Side-chain replacements in a minibinder against a ribonuclease P protein

The target, the ribonuclease P protein component from the Parcubacteria group: MLSKKYRLPIQNFVGKKGVSGRSRYFLLKIFPLLTGIRQSAEKAGAHSRFGIIISSKVSKKAVNRNRIKRQIFNFIREAKNQLPVKDYLIIVHPEVTKLNKQELQQEFFKILKF

The starting binder, 69 residues long: EEDFEEEEEEELTEEERRLLLRLIREFLEELRDEAEEEGDAEIVEEWVEAFGGLSEEDFDFNFFDVDAQ

The site combines a hydrophobic sheet surface with many basic side chains. The binder's second and third helices cover target residues such as V14, L27 and I91, while its C-terminal strand pairs with the target strand from F50 to I54. All structures and binding effects here come from computation, not measurement.

Each trial alters the parent, the best design so far. Replacements are always in the binder, and target residues are marked as such.

Trial 1. Problem: L23H, L54W and F61H change a second-helix leucine against target F13 and V14, a loop leucine against target K57, and a strand phenylalanine on target G51, I53 and L89. Does the variant hold on as well as before? Solution: Yes, about as well in the prediction, so the parent stays. The pose shifts, H23 keeps only target V14, and H61 makes just glancing contact. W54 adds target S55 and I91, perhaps offsetting those losses.

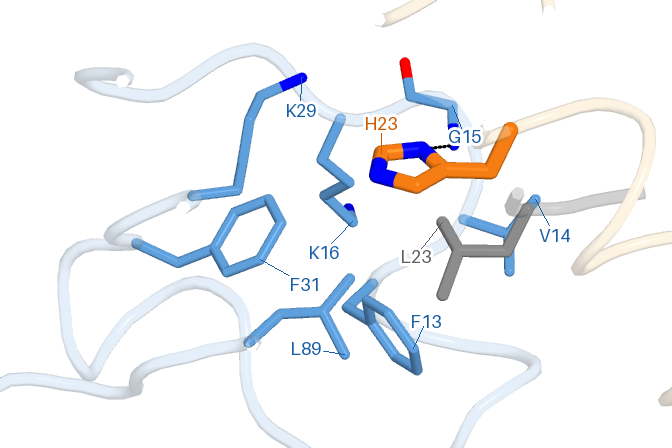
L23H near target F13 and V14, with the old side chain gray, the new one orange and target residues blue. Only one of the repeated predictions is pictured each time, with dashes for its possible hydrogen bonds; some don't hold up in repeat predictions, and the text doesn't count them.

Trial 2. Problem: A35D and A68Y alter residues with little or no contact. W47F replaces a third-helix tryptophan that lies on target Y25 to L27 and I91 to H93 and hydrogen-bonds to the target S23 backbone. Would they tighten or loosen the grip? Solution: Likely neither, by prediction; the parent stands. F47 loses the hydrogen bond but keeps much of the packing, which may suffice. Y68 reaches target H47 and S48, and D35 stays free.

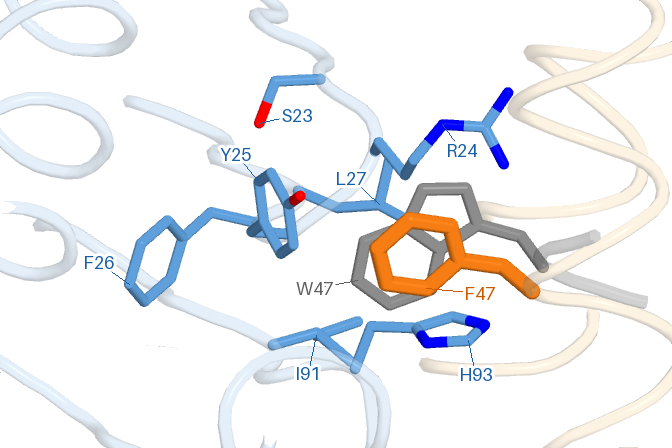
W47F among target S23, F26, L27, I91 and H93.

Trial 3. Problem: E26Q changes a second-helix residue that touches target V14 and hydrogen-bonds to the target G15 backbone. D65E and A68V change tail residues that only graze the target. Is binding lost? Solution: No, predicted binding is gained, and this becomes the parent. Q26 bonds to the backbone of both target G15 and K16, while E65 bonds to target H47 and rests against target R49. V68 remains peripheral. The amide's hydrogen-bond donor and the glutamate's longer reach may help, but neither is isolated.

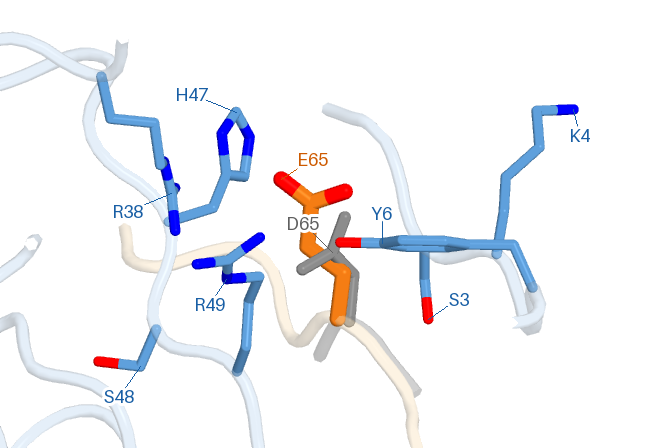
D65E beside target H47, S48 and R49.

Trial 4. Problem: L20V shortens a second-helix leucine on target I53. E46I removes a third-helix glutamate that, in the starting model, pairs with target R24 and contacts target H93. Does the variant hold on as well? Solution: Yes, the model rates it about equal, and the parent stays. V20 loses steady contact, while I46 lies against target R22 and H93, possibly compensating.

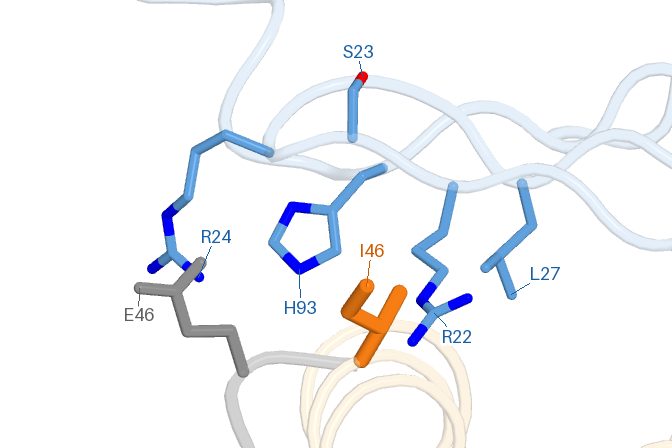
E46I near target R22, R24 and H93.

Trial 5. Problem: E10A alters a free loop residue. In the strand, N62S replaces a residue hydrogen-bonded to target I52 and K69, and D67S one touching target H47 and K80. Tighter or looser? Solution: Neither, as computed, so nothing is kept. A10 and S67 have no steady contacts. S62 loses the bond to target K69 but retains backbone pairing with target I52, probably the more important interaction.

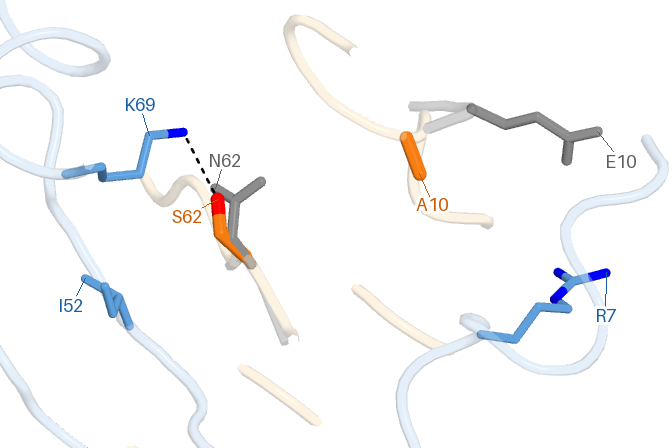
N62S and E10A, with target R7, I52 and K69.

Trial 6. Problem: F27W enlarges a second-helix ring seated on target K29, F31, L89 and I91. E11Q and Q69E affect loop residues with little or no contact. Is binding lost? Solution: No, it is predicted to be preserved; the parent stays. W27 keeps all those neighbors except target I91, though binder Q26 loses its bonds to the target backbone. Q11 and E69 merely brush the surface. The patch seems to accept a larger ring without rewarding it.

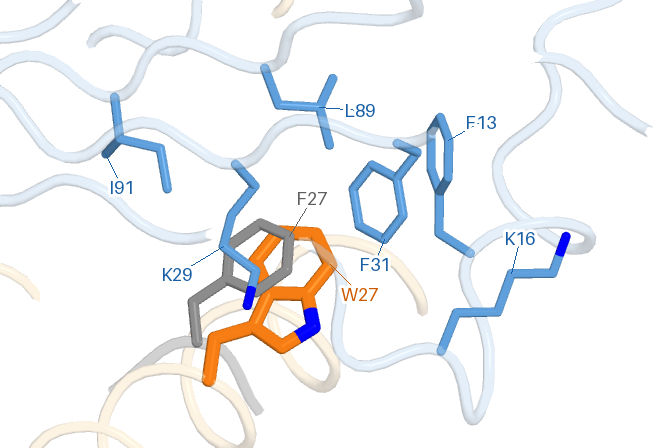
F27W against target K29, F31, L89 and I91.

Trial 7. Problem: L19F replaces a second-helix leucine on target I10 and Q11, and Q69F a terminal residue grazing target N81. Does the variant hold on as well? Solution: Yes, just as well in the model, and the parent remains. F19 covers the same residues and F69 finds no steady partner, so the extra bulk apparently adds little.

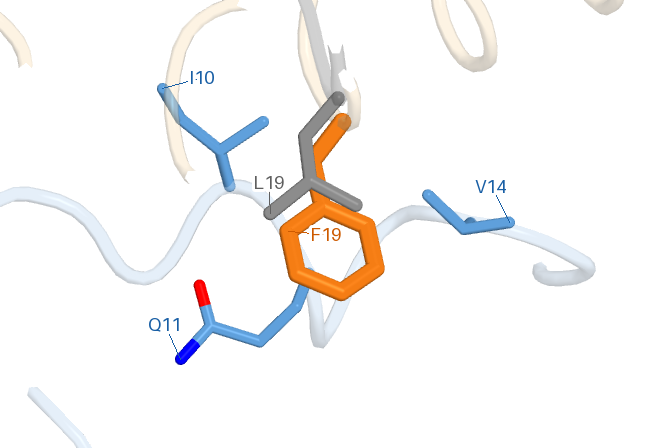
L19F beside target I10, Q11 and V14.

Trial 8. Problem: F4L and E10D change N-terminal residues lacking steady contacts. E30Q neutralizes a second-helix salt bridge to target K29. Would the grip tighten or loosen? Solution: The prediction suggests neither, leaving the parent in place. Q30 hydrogen-bonds to target K29 and the target K16 backbone, plausibly substituting for the charge pair. L4 grazes target N66, and D10 stays free.

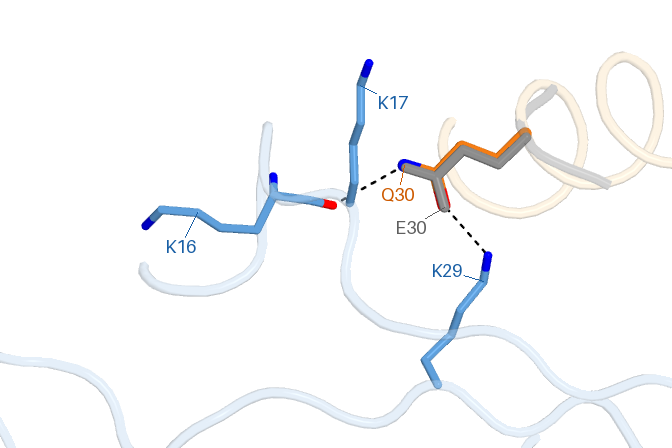
E30Q near target K16, K17 and K29.

Trial 9. Problem: E30R and D40A replace the helix glutamate paired with target K29 and a loop aspartate paired with target R22. Is binding lost? Solution: Yes, predicted binding declines, and both are dropped. The two salt bridges disappear, and the new side chains hardly reach the target. Unlike glutamine, R30 brings positive charge toward target lysines and forms no substitute bonds. That is a likely cost, although D40A may contribute.

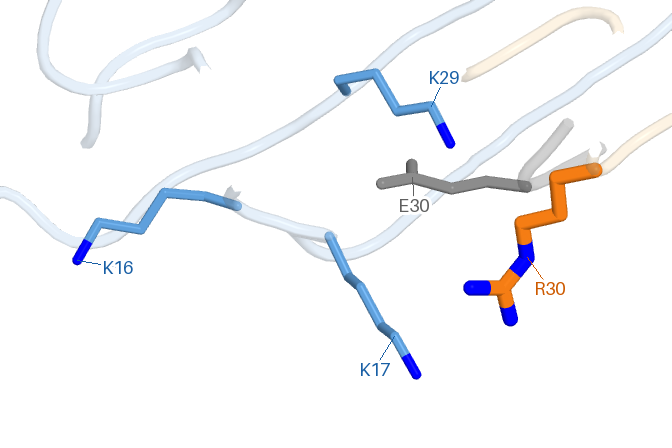
E30R with target K16, K17 and K29.

Trial 10. Problem: L31E puts an acid in place of a second-helix leucine lying on target R22 and L27. Does the variant hold on as well? Solution: Yes, the computed result is similar; the parent stays. E31 keeps both contacts, forms salt bridges with target R22 and K29, and bonds to target S20, which binder E34 releases. The new bonds may only repay the cost of partly burying a charge.

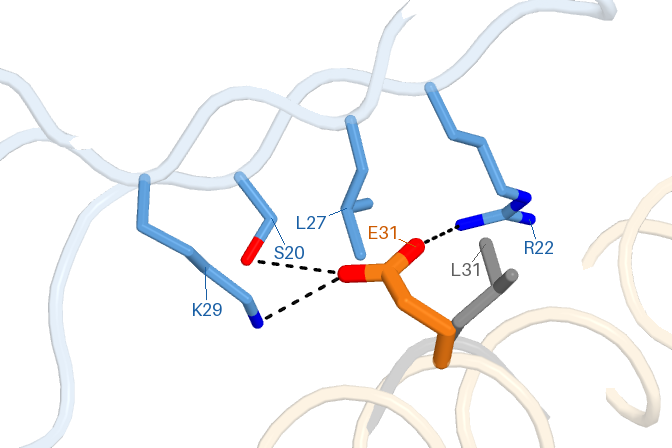
L31E among target S20, R22, L27 and K29.

Trial 11. Problem: E49D shortens a third-helix residue whose backbone hydrogen-bonds to target K57. Tighter or looser? Solution: Neither is expected, and the parent stands. D49 makes the same bond, presumably because a backbone contact depends little on side-chain length.

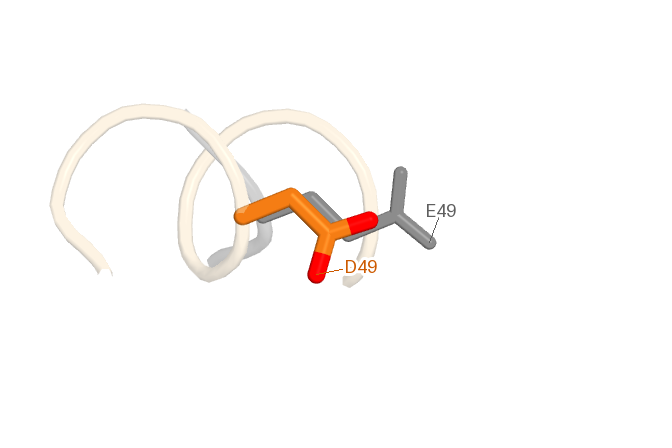
E49D, with no target residue close enough to be drawn.

Trial 12. Problem: G52R changes a loop glycine whose backbone bonds to target K57, and D67R a strand aspartate touching target H47 and K80. Is binding lost? Solution: No, the model predicts a gain, making this the new parent. R52 keeps its backbone bond, and R67 touches only target H47. Nearby, binder V68 gains backbone pairing with target A46. The tail may sit better, but the arginines' own contacts do not explain the improvement.

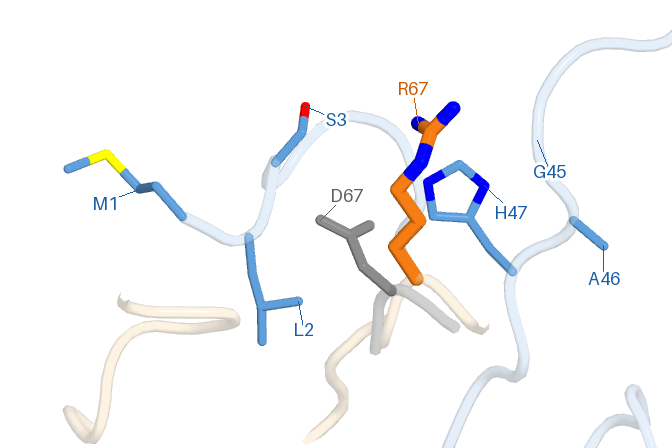
D67R near target A46 and H47.

Trial 13. Problem: In the first helix, D3L replaces a residue grazing target K80, and F4Y a ring that now rests on target F73 and R77. Does the variant hold on as well? Solution: Yes, about equally by prediction, so the parent stays. Neither new residue makes steady contact, suggesting that this helix contributes little in the parent's pose.

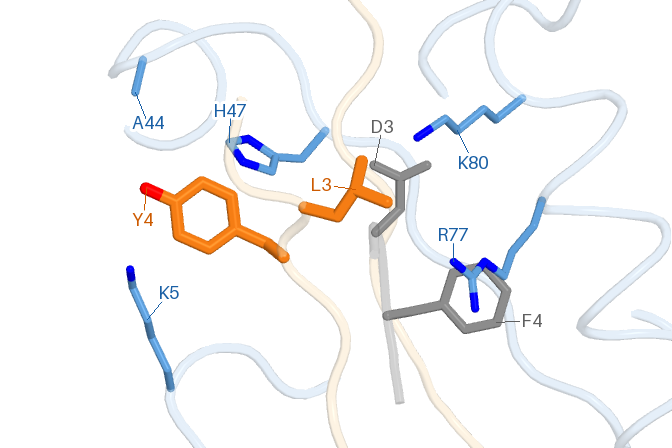
F4Y and D3L, with the old binder laid onto the new pose, and target H47, R77 and K80.

Trial 14. Problem: E49D, at the backbone contact with target K57, is combined with E65H, which replaces the strand glutamate against target H47 and R49. Would they tighten or loosen the grip? Solution: Loosen it, the model predicts, and neither is kept. D49 retains its bond, while H65 keeps both neighbors and adds target Y6. Binder R22 leaves target V14. Since E49D was neutral in an earlier parent, suspicion falls on the histidine, though its contacts show no clear cause.

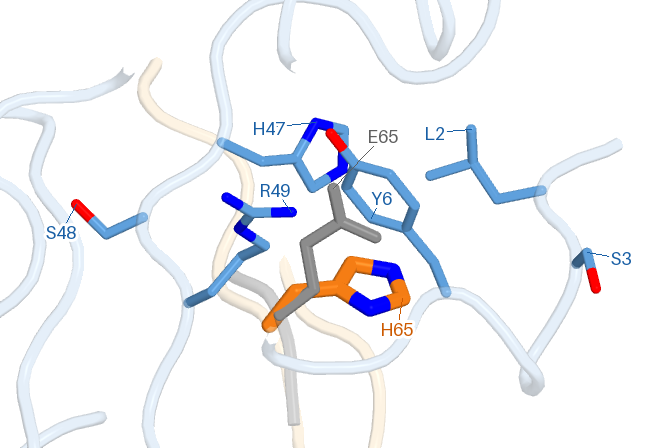
E65H beside target Y6, H47 and R49.

Trial 15. Problem: Q26E restores the acid facing the target G15 and K16 backbone. F64Y alters a strand ring on target F50, I52, F73 and I76, and E65K reverses the charge beside target H47 and R49. Is binding lost? Solution: No, modelled binding is preserved; the parent remains. E26 bonds only to target G15, Y64 keeps its backbone pairing and target I52 and F73, and K65 touches target R49. Position 65 therefore seems not to require an acid.

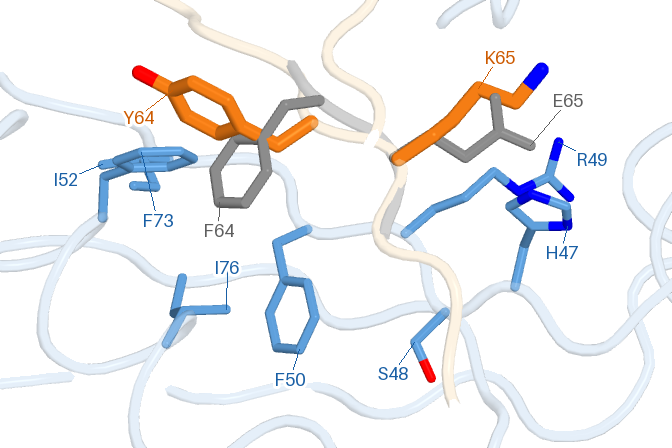
F64Y and E65K near target R49, F50, I52 and F73.

Trial 16. Problem: F64I alone removes the ring from target F50, I52, F73 and I76. Does the variant hold on as well? Solution: Yes, just as well in the prediction, and the parent stays. I64 packs only against target F73 but still pairs with the target F50 backbone. As with tyrosine, the strand's register may matter more than full coverage.

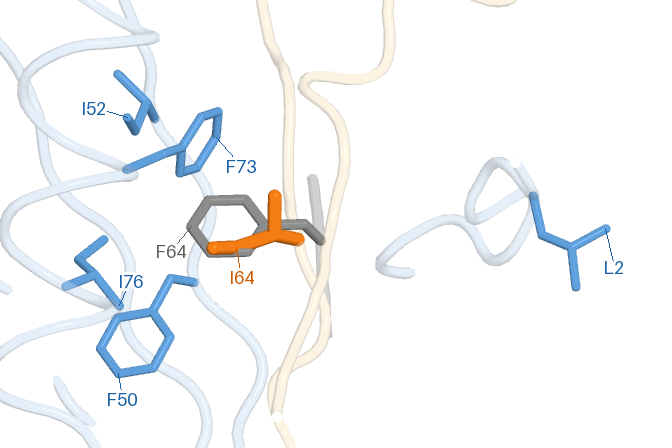
F64I among target F50, I52, F73 and I76.

Trial 17. Problem: R52E reverses the charge of the loop residue whose backbone bonds to target K57. Tighter or looser? Solution: Likely neither, as computed, so R52 stays. E52 keeps the bond. This suggests that the gain in trial 12 did not depend on positive charge here.

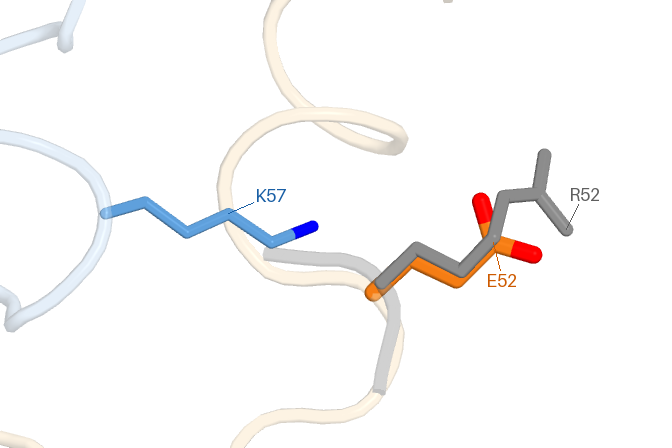
R52E beside target K57.

Trial 18. Problem: E8F replaces a first-helix glutamate without steady contacts, and N62K the strand asparagine bonded to target I52 and K69. Is binding lost? Solution: No, it is predicted to hold, and the parent stands. F8 finds no steady partner. K62 gives up the hydrogen bond to target K69 but touches target F73 and, like serine, keeps the backbone pairing that probably matters most.

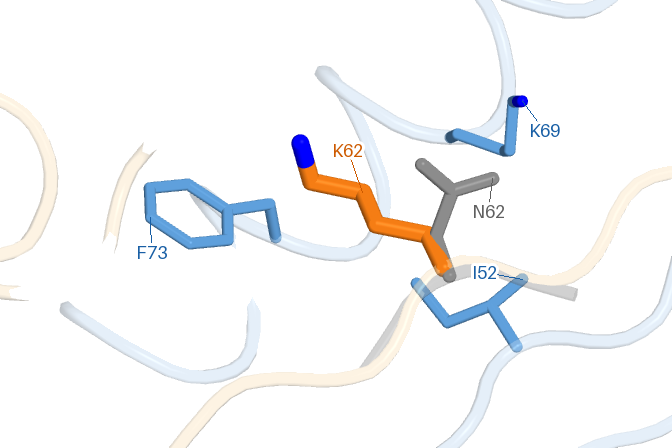
N62K near target I52, K69 and F73.

Trial 19. Problem: E8L alone replaces that same unengaged first-helix glutamate. Does the variant hold on as well? Solution: Yes, and even better by prediction, so it is kept. L8 lies against target N66, K69 and R70. Binder F4 also reaches target K69 and R70, and binder E5 forms a salt bridge with target R70. Leucine probably seats the helix against the nonpolar stems of these long side chains. Phenylalanine did not, perhaps because of its shape or the accompanying N62K.

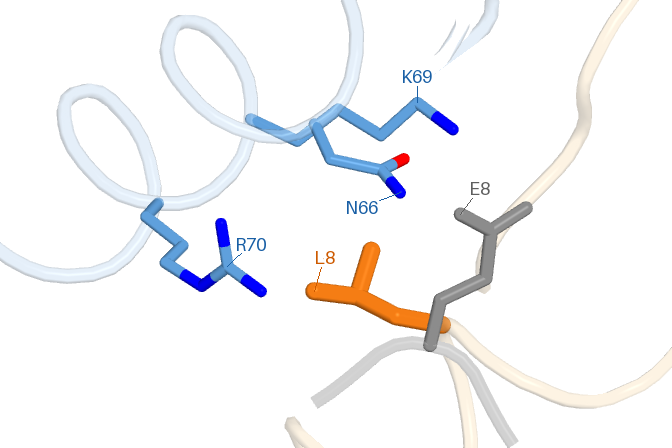
E8L against target N66, K69 and R70.

The best design overall comes from trial 19 and carries E8L, E26Q, G52R, D65E, D67R and A68V. Its predicted binding is far better than the starting binder's, and its interface is modelled with confidence.

The final sequence: EEDFEEELEEELTEEERRLLLRLIRQFLEELRDEAEEEGDAEIVEEWVEAFRGLSEEDFDFNFFEVRVQ

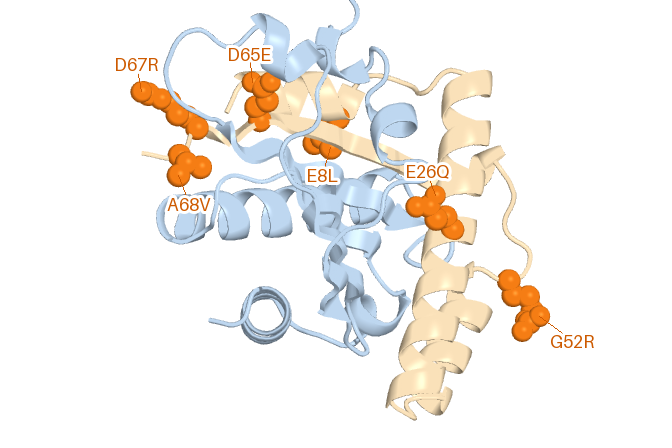
The final complex, with the target pale blue, the binder pale orange and side chains that differ from the start as orange spheres.

What does this target want? The predictions favor a binder strand, from about D58 to V66, that pairs its backbone along target S48 to S56. Side chains at binder positions 62 and 64 can vary while that pairing survives. Hydrophobic binder residues L19, L23, F27 and W47 cover the target's I10 to V14 segment and its sheet around L27, F31 and I91; the larger rings tried at 19 and 27 bring no predicted advantage.

Around that core, the models favor acids or hydrogen-bonding groups at binder position 30, facing target K29, and retain acids at 34, 40 and 60, facing target R22, R65 and K69. Leucine at binder position 8, against the target helix bearing N66 to R70, is the only replacement that improves the prediction on its own. Q26, E65 and R67 belong to favorable combinations, with their separate contributions unresolved. The predictions argue against arginine at 30 together with loss of the acid at 40 and, more tentatively, against histidine at 65.